Engineer: The site on this Staphylococcus YolD-like family protein is mostly helical, with hydrophobic side chains beside acidic ones. How does a nanobody cover the greasy surface while satisfying the polar groups around it?

The target sequence is MIPEKYERLEQYIQGQNKIEKPLLSEDQIENINDTLASKMIDNTLAKIQYFANGYIKSVQGIIHKVDTLDSVLYIYTDDVLMPVKLTDIYNIE

The starting nanobody is QLQLVESGGGLVQAGGSMRLSCAASRNSILYSAGWHRQAPGKQRELVAKIEGTTPTYADSVKGRFTISRDNTKNTVYLQMNSLKVEDTAVYYCAASFPLPDYEYWGQGTQVTVSS

Backbone model:
């Protein structure tokens, strides 16, 4: 068994684990809107799950602002301002 | 469907006070909401808005009107003090949500200030 062949198989398997962007139900969207509003009004810690490059990723921090014209949320995490596309959000808690 | 319902309008004498309420159906939290008004023969104008905890007021109402949100965050108030005849208008609640980016409007409530 050749180590190079194993590496190619692992890369192929990882590509096969990618998902398509999830479609959210009306109830999920309402929950995102409500939780987003609550976190911003109270200025409390939020954990955002979002779709990126075939995976659901997570970021945690204080939400700075929402720019509805550009459809982007900005969140402070470890003192870095990070953009998250609103339409990529899967969940907020 | 989300609906905004205004209440609290009516007839009041000049110098009086009135509070308008705007509640979202389905207990939706109102992060970005405000009040507009339209007098007969005039264009609709922004009166007050609240974005999170930050209020903004039209110059004509500063110091007399206060916008606020209730503890559950799904109701927005407009407290109107020292009312003038020129405050007579239909008052509309408006709110926007980021997903989707859409603005909702109430049907309006009449405020009439008599001299």
């Amino acid at each position: 068994m050749i180590p190079e062949k194993y590496e190619r198989l692992e890369q192929y398997i990882q590509g096969q684990n990618k998902i398509e962007k999830p479609l959210l139900s009306e109830d999920q969207i309402e929950n995102i809107n409500d939780t987003l509003a609550s976190k911003m009004i109270d200025n409390t810690l939020a954990k955002i799950q979002y779709f990126a490059n075939g995976y659901i990723k997570s970021v945690q921090g204080i939400i700075h602002k929402v720019d509805t014209l550009d459809s982007v949320l900005y969140i402070y995490t470890d003192d870095v301002l990070m953009p998250v596309k609103l339409t990529d959000i899967y969940n907020i808690e | 469907q989300l609906q905004l319902v205004e209440s609290g309008g009516g007839l009041v004498q000049a110098g009086g006070s009135m509070r308008l309420s705007c509640a979202a159906s389905r207990n939706s939290i109102l992060y970005s909401a405000g009040w507009h008004r339209q007098a007969p023969g005039k264009q609709r104008e922004l009166v007050a808005k609240i974005e999170g905890t930050t209020p903004t007021y039209a110059d004509s109402v500063k110091g007399r009107f206060t916008i606020s949100r209730d503890n559950t965050k799904n109701t927005v108030y407009l407290q109107m003090n020292s009312l003038k005849v020129e405050d007579t208008a239909v008052y509309y609640c408006a709110a926007s949500f980021p997903l989707p980016d859409y603005e909702y409007w109430g049907q309006g409530t009449q405020v009439t200030v008599s001299s």

Analyst: Every structure and outcome here is a computed prediction, and none is a laboratory measurement. Numbering runs sequentially along each chain, without an antibody scheme. At the start, the binder's CDR1 lies along the target helix from Glu30 to Ile41, while CDR3 meets target Ile32, Asn33, Leu36 and Leu86.

Engineer: With that as the current lead, what does p.Pro98Val do in CDR3?

Analyst: Predicted binding is far weaker. The proline rests against target Asn33, Leu36 and Leu86, and the valine variant has no reliable placement. Proline's ring may hold the loop in a shape that fits there.

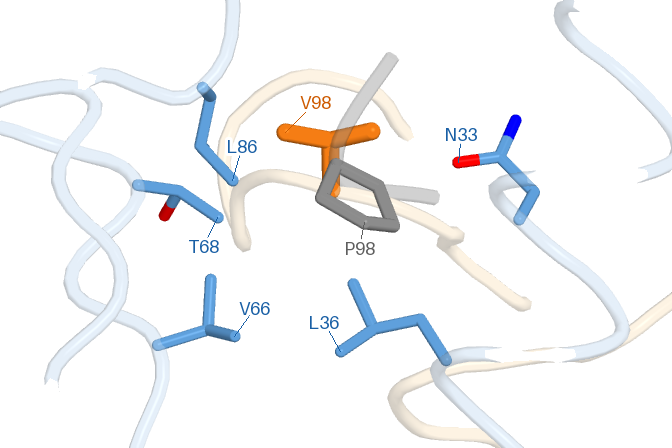
Mutation p.Pro98Val, overlaid on the earlier pose, with the old side chain gray, the new one orange, and target residues including Asn33, Leu36 and Leu86 blue. These views use one predicted model apiece and draw its polar contacts as dashes; the text counts only contacts that most of the models share.

Engineer: And p.Ile29Arg in CDR1?

Analyst: It weakens predicted binding. The isoleucine touches target Asp34 and Ala37, with a backbone hydrogen bond to Asp34. Arginine reaches instead to target Ile41 and pairs with Asp42, while binder Arg26 and Lys73 each lose a salt bridge. The new charge pair apparently fails to repay that rearrangement.

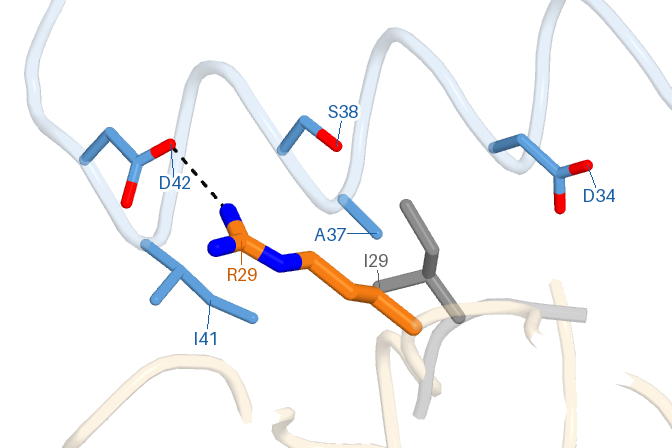
Mutation p.Ile29Arg beside target Asp34, Ala37, Ile41 and Asp42.

Engineer: What about p.Ser28Asp/p.Leu99Tyr?

Analyst: Computed binding is much weaker. Binder Ser28 only grazes target Asp34, whereas Leu99 nestles against target Ile32 and Leu86 and hydrogen-bonds to Asn33 through its backbone. The variant cannot be placed confidently. Charge repulsion or aromatic crowding could be responsible, but this round cannot separate them.

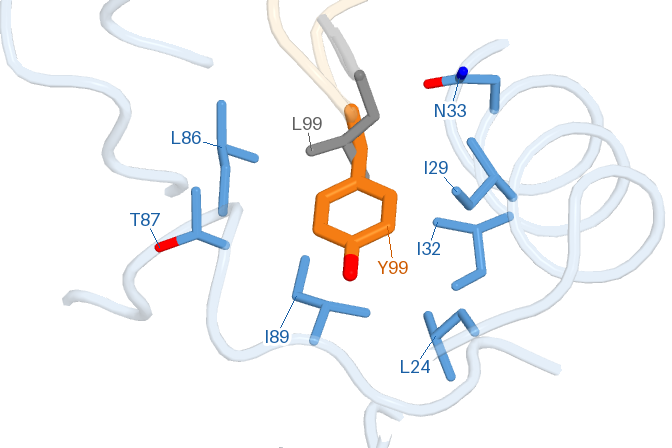
Mutation p.Leu99Tyr among target Ile32, Asn33 and Leu86.

Engineer: How does p.Leu99Thr fare?

Analyst: Far weaker binding is predicted, with no dependable pose. Threonine is shorter and more polar than leucine, so it probably covers target Ile32 and Leu86 poorly.

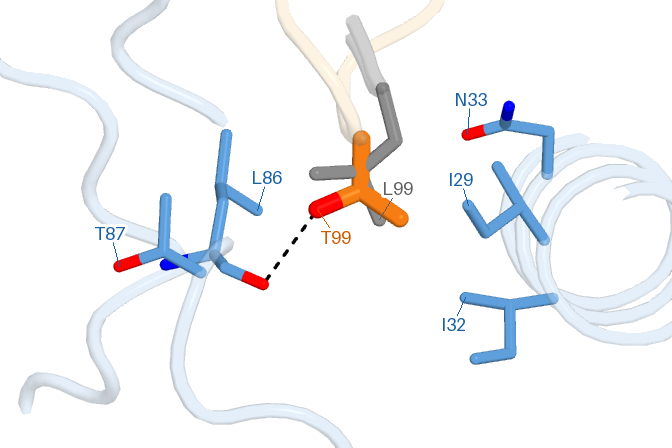
Mutation p.Leu99Thr near target Ile32, Asn33 and Leu86.

Engineer: What happens with p.Tyr31Leu in CDR1?

Analyst: Modelled binding becomes much weaker. The tyrosine spans target Ala37, Met40 and Ile41, and the variant's placement is uncertain. Leucine is hydrophobic too, but may lack the breadth to cover this stretch of helix.

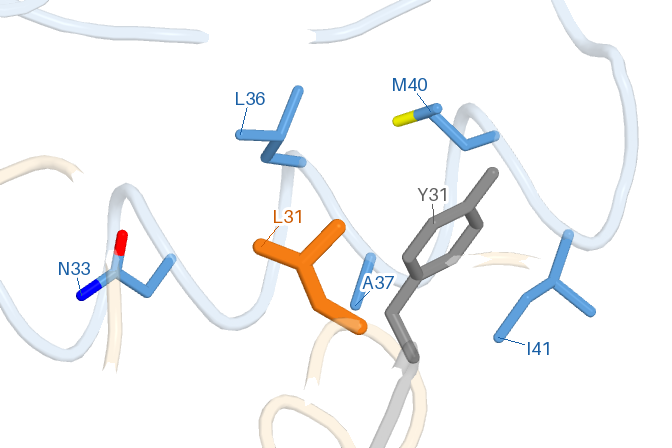
Mutation p.Tyr31Leu facing target Ala37, Met40 and Ile41.

Engineer: And p.Ser28Tyr?

Analyst: The prediction is far weaker binding, without a trustworthy pose. Although the serine hardly meets target Asp34, a large ring might crowd that spot or distort CDR1.

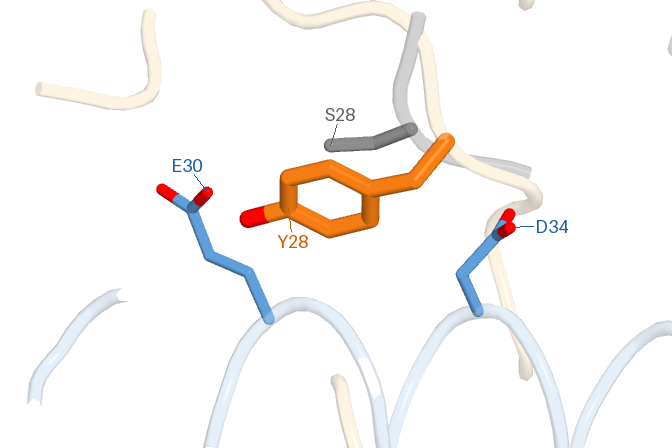
Mutation p.Ser28Tyr near target Glu30 and Asp34.

Engineer: What does p.Thr53Val do in CDR2?

Analyst: Predicted binding is essentially unchanged. These similarly sized side chains both just brush target Ile41, so the hydroxyl seems to matter little. The current lead keeps threonine.

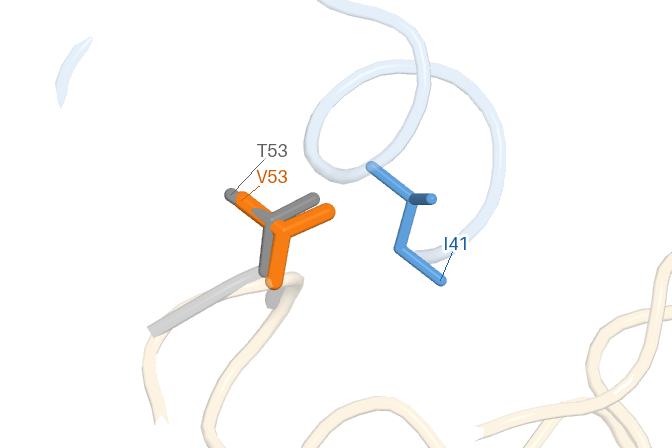
Mutation p.Thr53Val beside target Ile41.

Engineer: How about p.Arg26His/p.Asp101Leu?

Analyst: Together they give weaker predicted binding. Binder Arg26 forms salt bridges with target Asp27 and Glu30, while histidine makes no lasting contact. Binder position 101 touches target Thr68 either way. Losing the charge pairs is a plausible cause, though neither mutation is isolated.

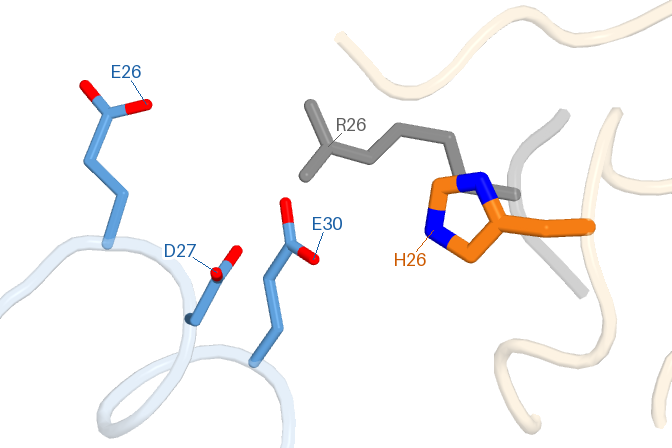
Mutation p.Arg26His opposite target Glu26, Asp27 and Glu30.

Engineer: What follows from p.Phe97Pro in CDR3?

Analyst: Binding is predicted to be weaker. Both residues contact target Asn33, but the pose shifts: target Asp34 loses binder Ile29 and engages binder Arg26 and Ser28. Proline may bend the loop unfavorably here.

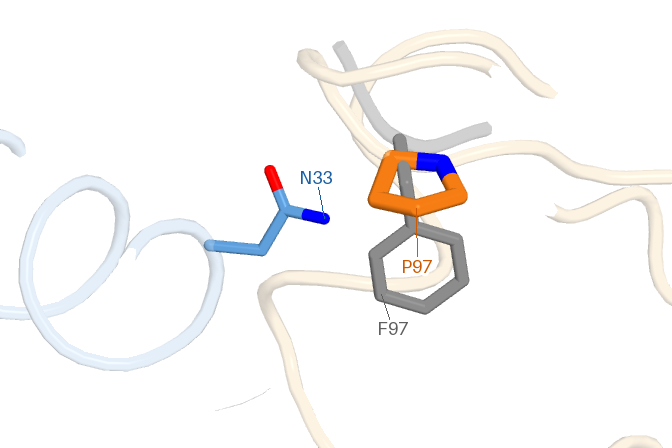
Mutation p.Phe97Pro against target Asn33.

Engineer: And p.Ile29Phe/p.Pro98Val?

Analyst: Computed binding is far weaker. No credible pose remains to show whether the old contacts, including those with target Ala37 and Leu36, survive. The valine alone already causes a large loss, so phenylalanine's effect is unknown.

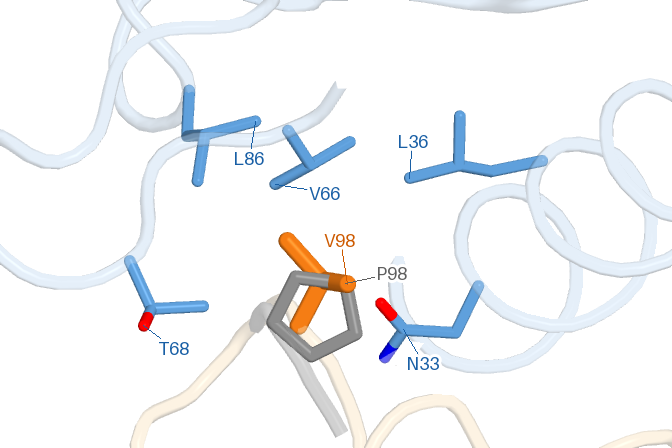
Mutation p.Pro98Val near target Asn33, Leu36 and Leu86.

Engineer: What about p.Ser28Ile?

Analyst: Much weaker binding is expected, and the binder's placement is unresolved. As with tyrosine, a bulky residue replaces the serine beside target Asp34, suggesting that this position needs something small or polar like serine.

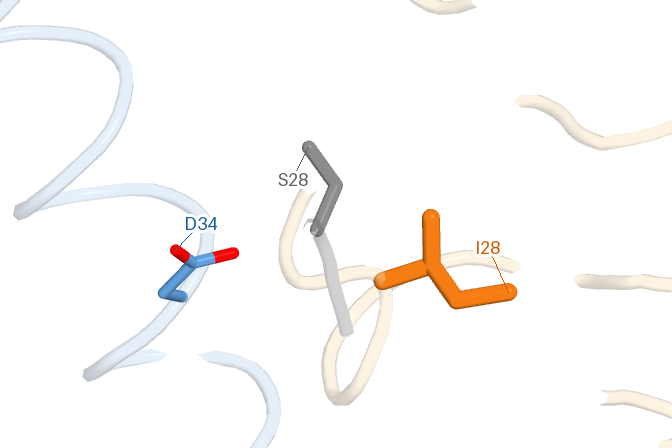
Mutation p.Ser28Ile, overlaid on the earlier pose, beside target Asp34.

Engineer: How does p.Ser28Tyr/p.Asp101Phe compare?

Analyst: It is far weaker in predicted binding, with no reliable arrangement. The tyrosine alone does similar damage, so this says little about replacing binder Asp101, which lies against target Thr68.

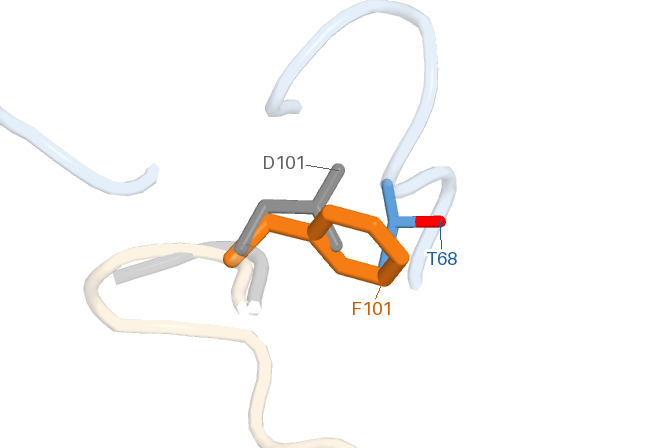
Mutation p.Asp101Phe next to target Thr68.

Engineer: What does p.Ile29Ala do?

Analyst: Predicted binding is stronger, and this becomes the current lead. Alanine keeps the contact with target Ala37 but releases Asp34, which now pairs with binder Arg26 in place of target Asp27. Binder Asn71 gains target Ile41, while binder Lys73 loses Ile41 and Asp42. Given arginine's earlier result, a small side chain may let CDR1 settle better on the helix.

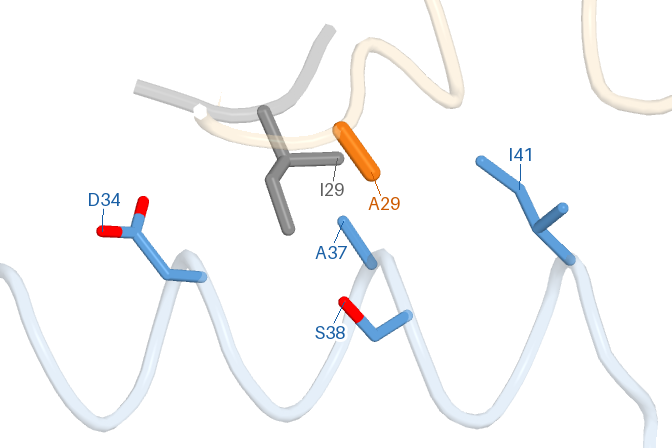
Mutation p.Ile29Ala facing target Asp34 and Ala37.

Engineer: On that background, what about p.Pro100Gly?

Analyst: It strengthens predicted binding and is carried forward. The proline has no persistent target contact, and glycine merely skims target Ile29. The gains are nearby: binder Leu99 reaches target Ile89, and binder Tyr102 meets target Glu26 and Ile29. A more flexible backbone may let these neighbors fit more closely.

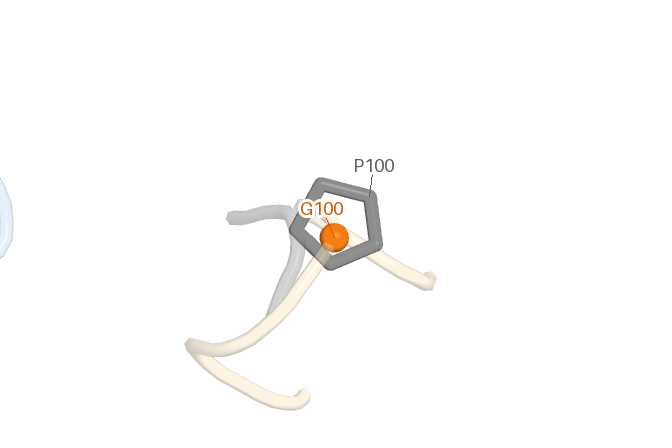
Mutation p.Pro100Gly, with no target residue close enough to draw.

Engineer: And p.Leu99Met/p.Tyr104Glu?

Analyst: Stronger binding is predicted, so both join the current lead. Methionine retains leucine's contacts with target Ile32, Leu86 and Ile89 and the backbone hydrogen bond to Asn33, and now also presses against Asn33. Binder position 104 loses its hydrogen bond to target Glu30, and binder Tyr102 loses its packing. Methionine's flexible chain may suit this hydrophobic patch, but neither mutation can be credited alone.

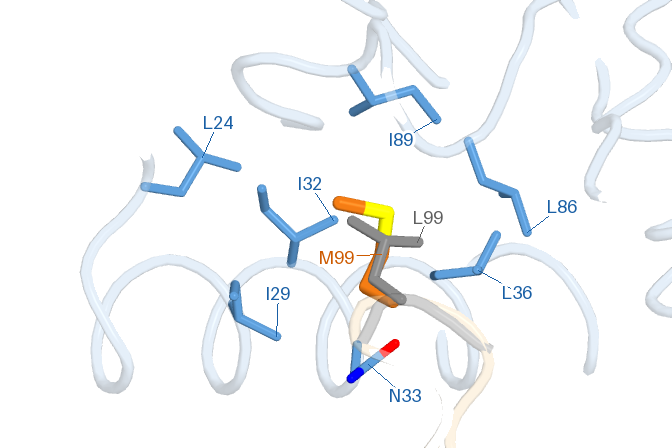
Mutation p.Leu99Met among target Ile32, Asn33, Leu86 and Ile89.

Engineer: What happens with p.Gly52Glu in CDR2?

Analyst: Modelled binding is much weaker, so glycine stays. It has no consistent target contact, and glutamate scarcely reaches target Met40. However, binder Ala29 and Tyr31 lose target Ala37, and Tyr31 also loses Ile41. The added side chain may displace CDR1, a cost that new contacts from binder Ser28 apparently do not offset.

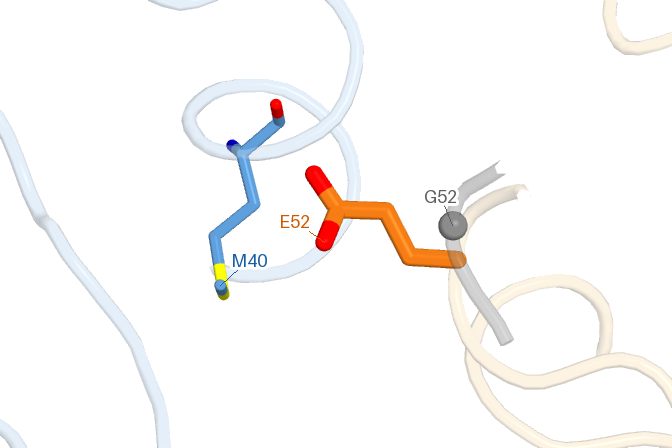
Mutation p.Gly52Glu near target Met40.

Engineer: Which design is best overall?

Analyst: The one carrying p.Ile29Ala/p.Leu99Met/p.Pro100Gly/p.Tyr104Glu. Its predicted binding is far stronger than the starting design's, and its interface is confidently modelled.

Its sequence is QLQLVESGGGLVQAGGSMRLSCAASRNSALYSAGWHRQAPGKQRELVAKIEGTTPTYADSVKGRFTISRDNTKNTVYLQMNSLKVEDTAVYYCAASFPMGDYEEWGQGTQVTVSS

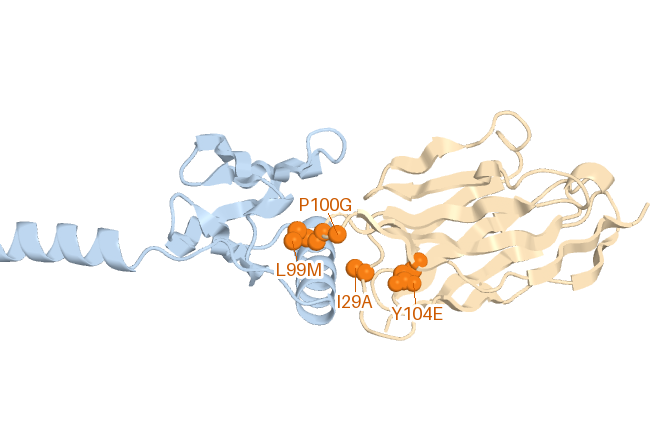
The final complex, with the target pale blue, the binder pale orange, and side chains that differ from the start as orange spheres.

Engineer: So what does this target want from a binder?

Analyst: The predictions favor hydrophobic coverage with polar partners alongside. In CDR3, that means Pro98 against target Leu36 and Val66, and a flexible nonpolar residue at 99, such as methionine, over target Ile32, Leu86 and Ile89, with its backbone bonded to Asn33. Phenylalanine is preferred to proline at binder position 97, and glycine to proline at 100.

In CDR1, they favor Tyr31 across target Ala37, Met40 and Ile41, and a small residue at 29 against Ala37. Binder Arg26 supplies positive charge for target Glu30 and Asp34, and binder Ser28 hydrogen-bonds to Asp34.

On the binder, they disfavor bulk at 28, arginine at 29, leucine at 31, glutamate at 52, valine at 98 and threonine at 99. Even positions with little target contact, such as 28 and 52, may need to stay small.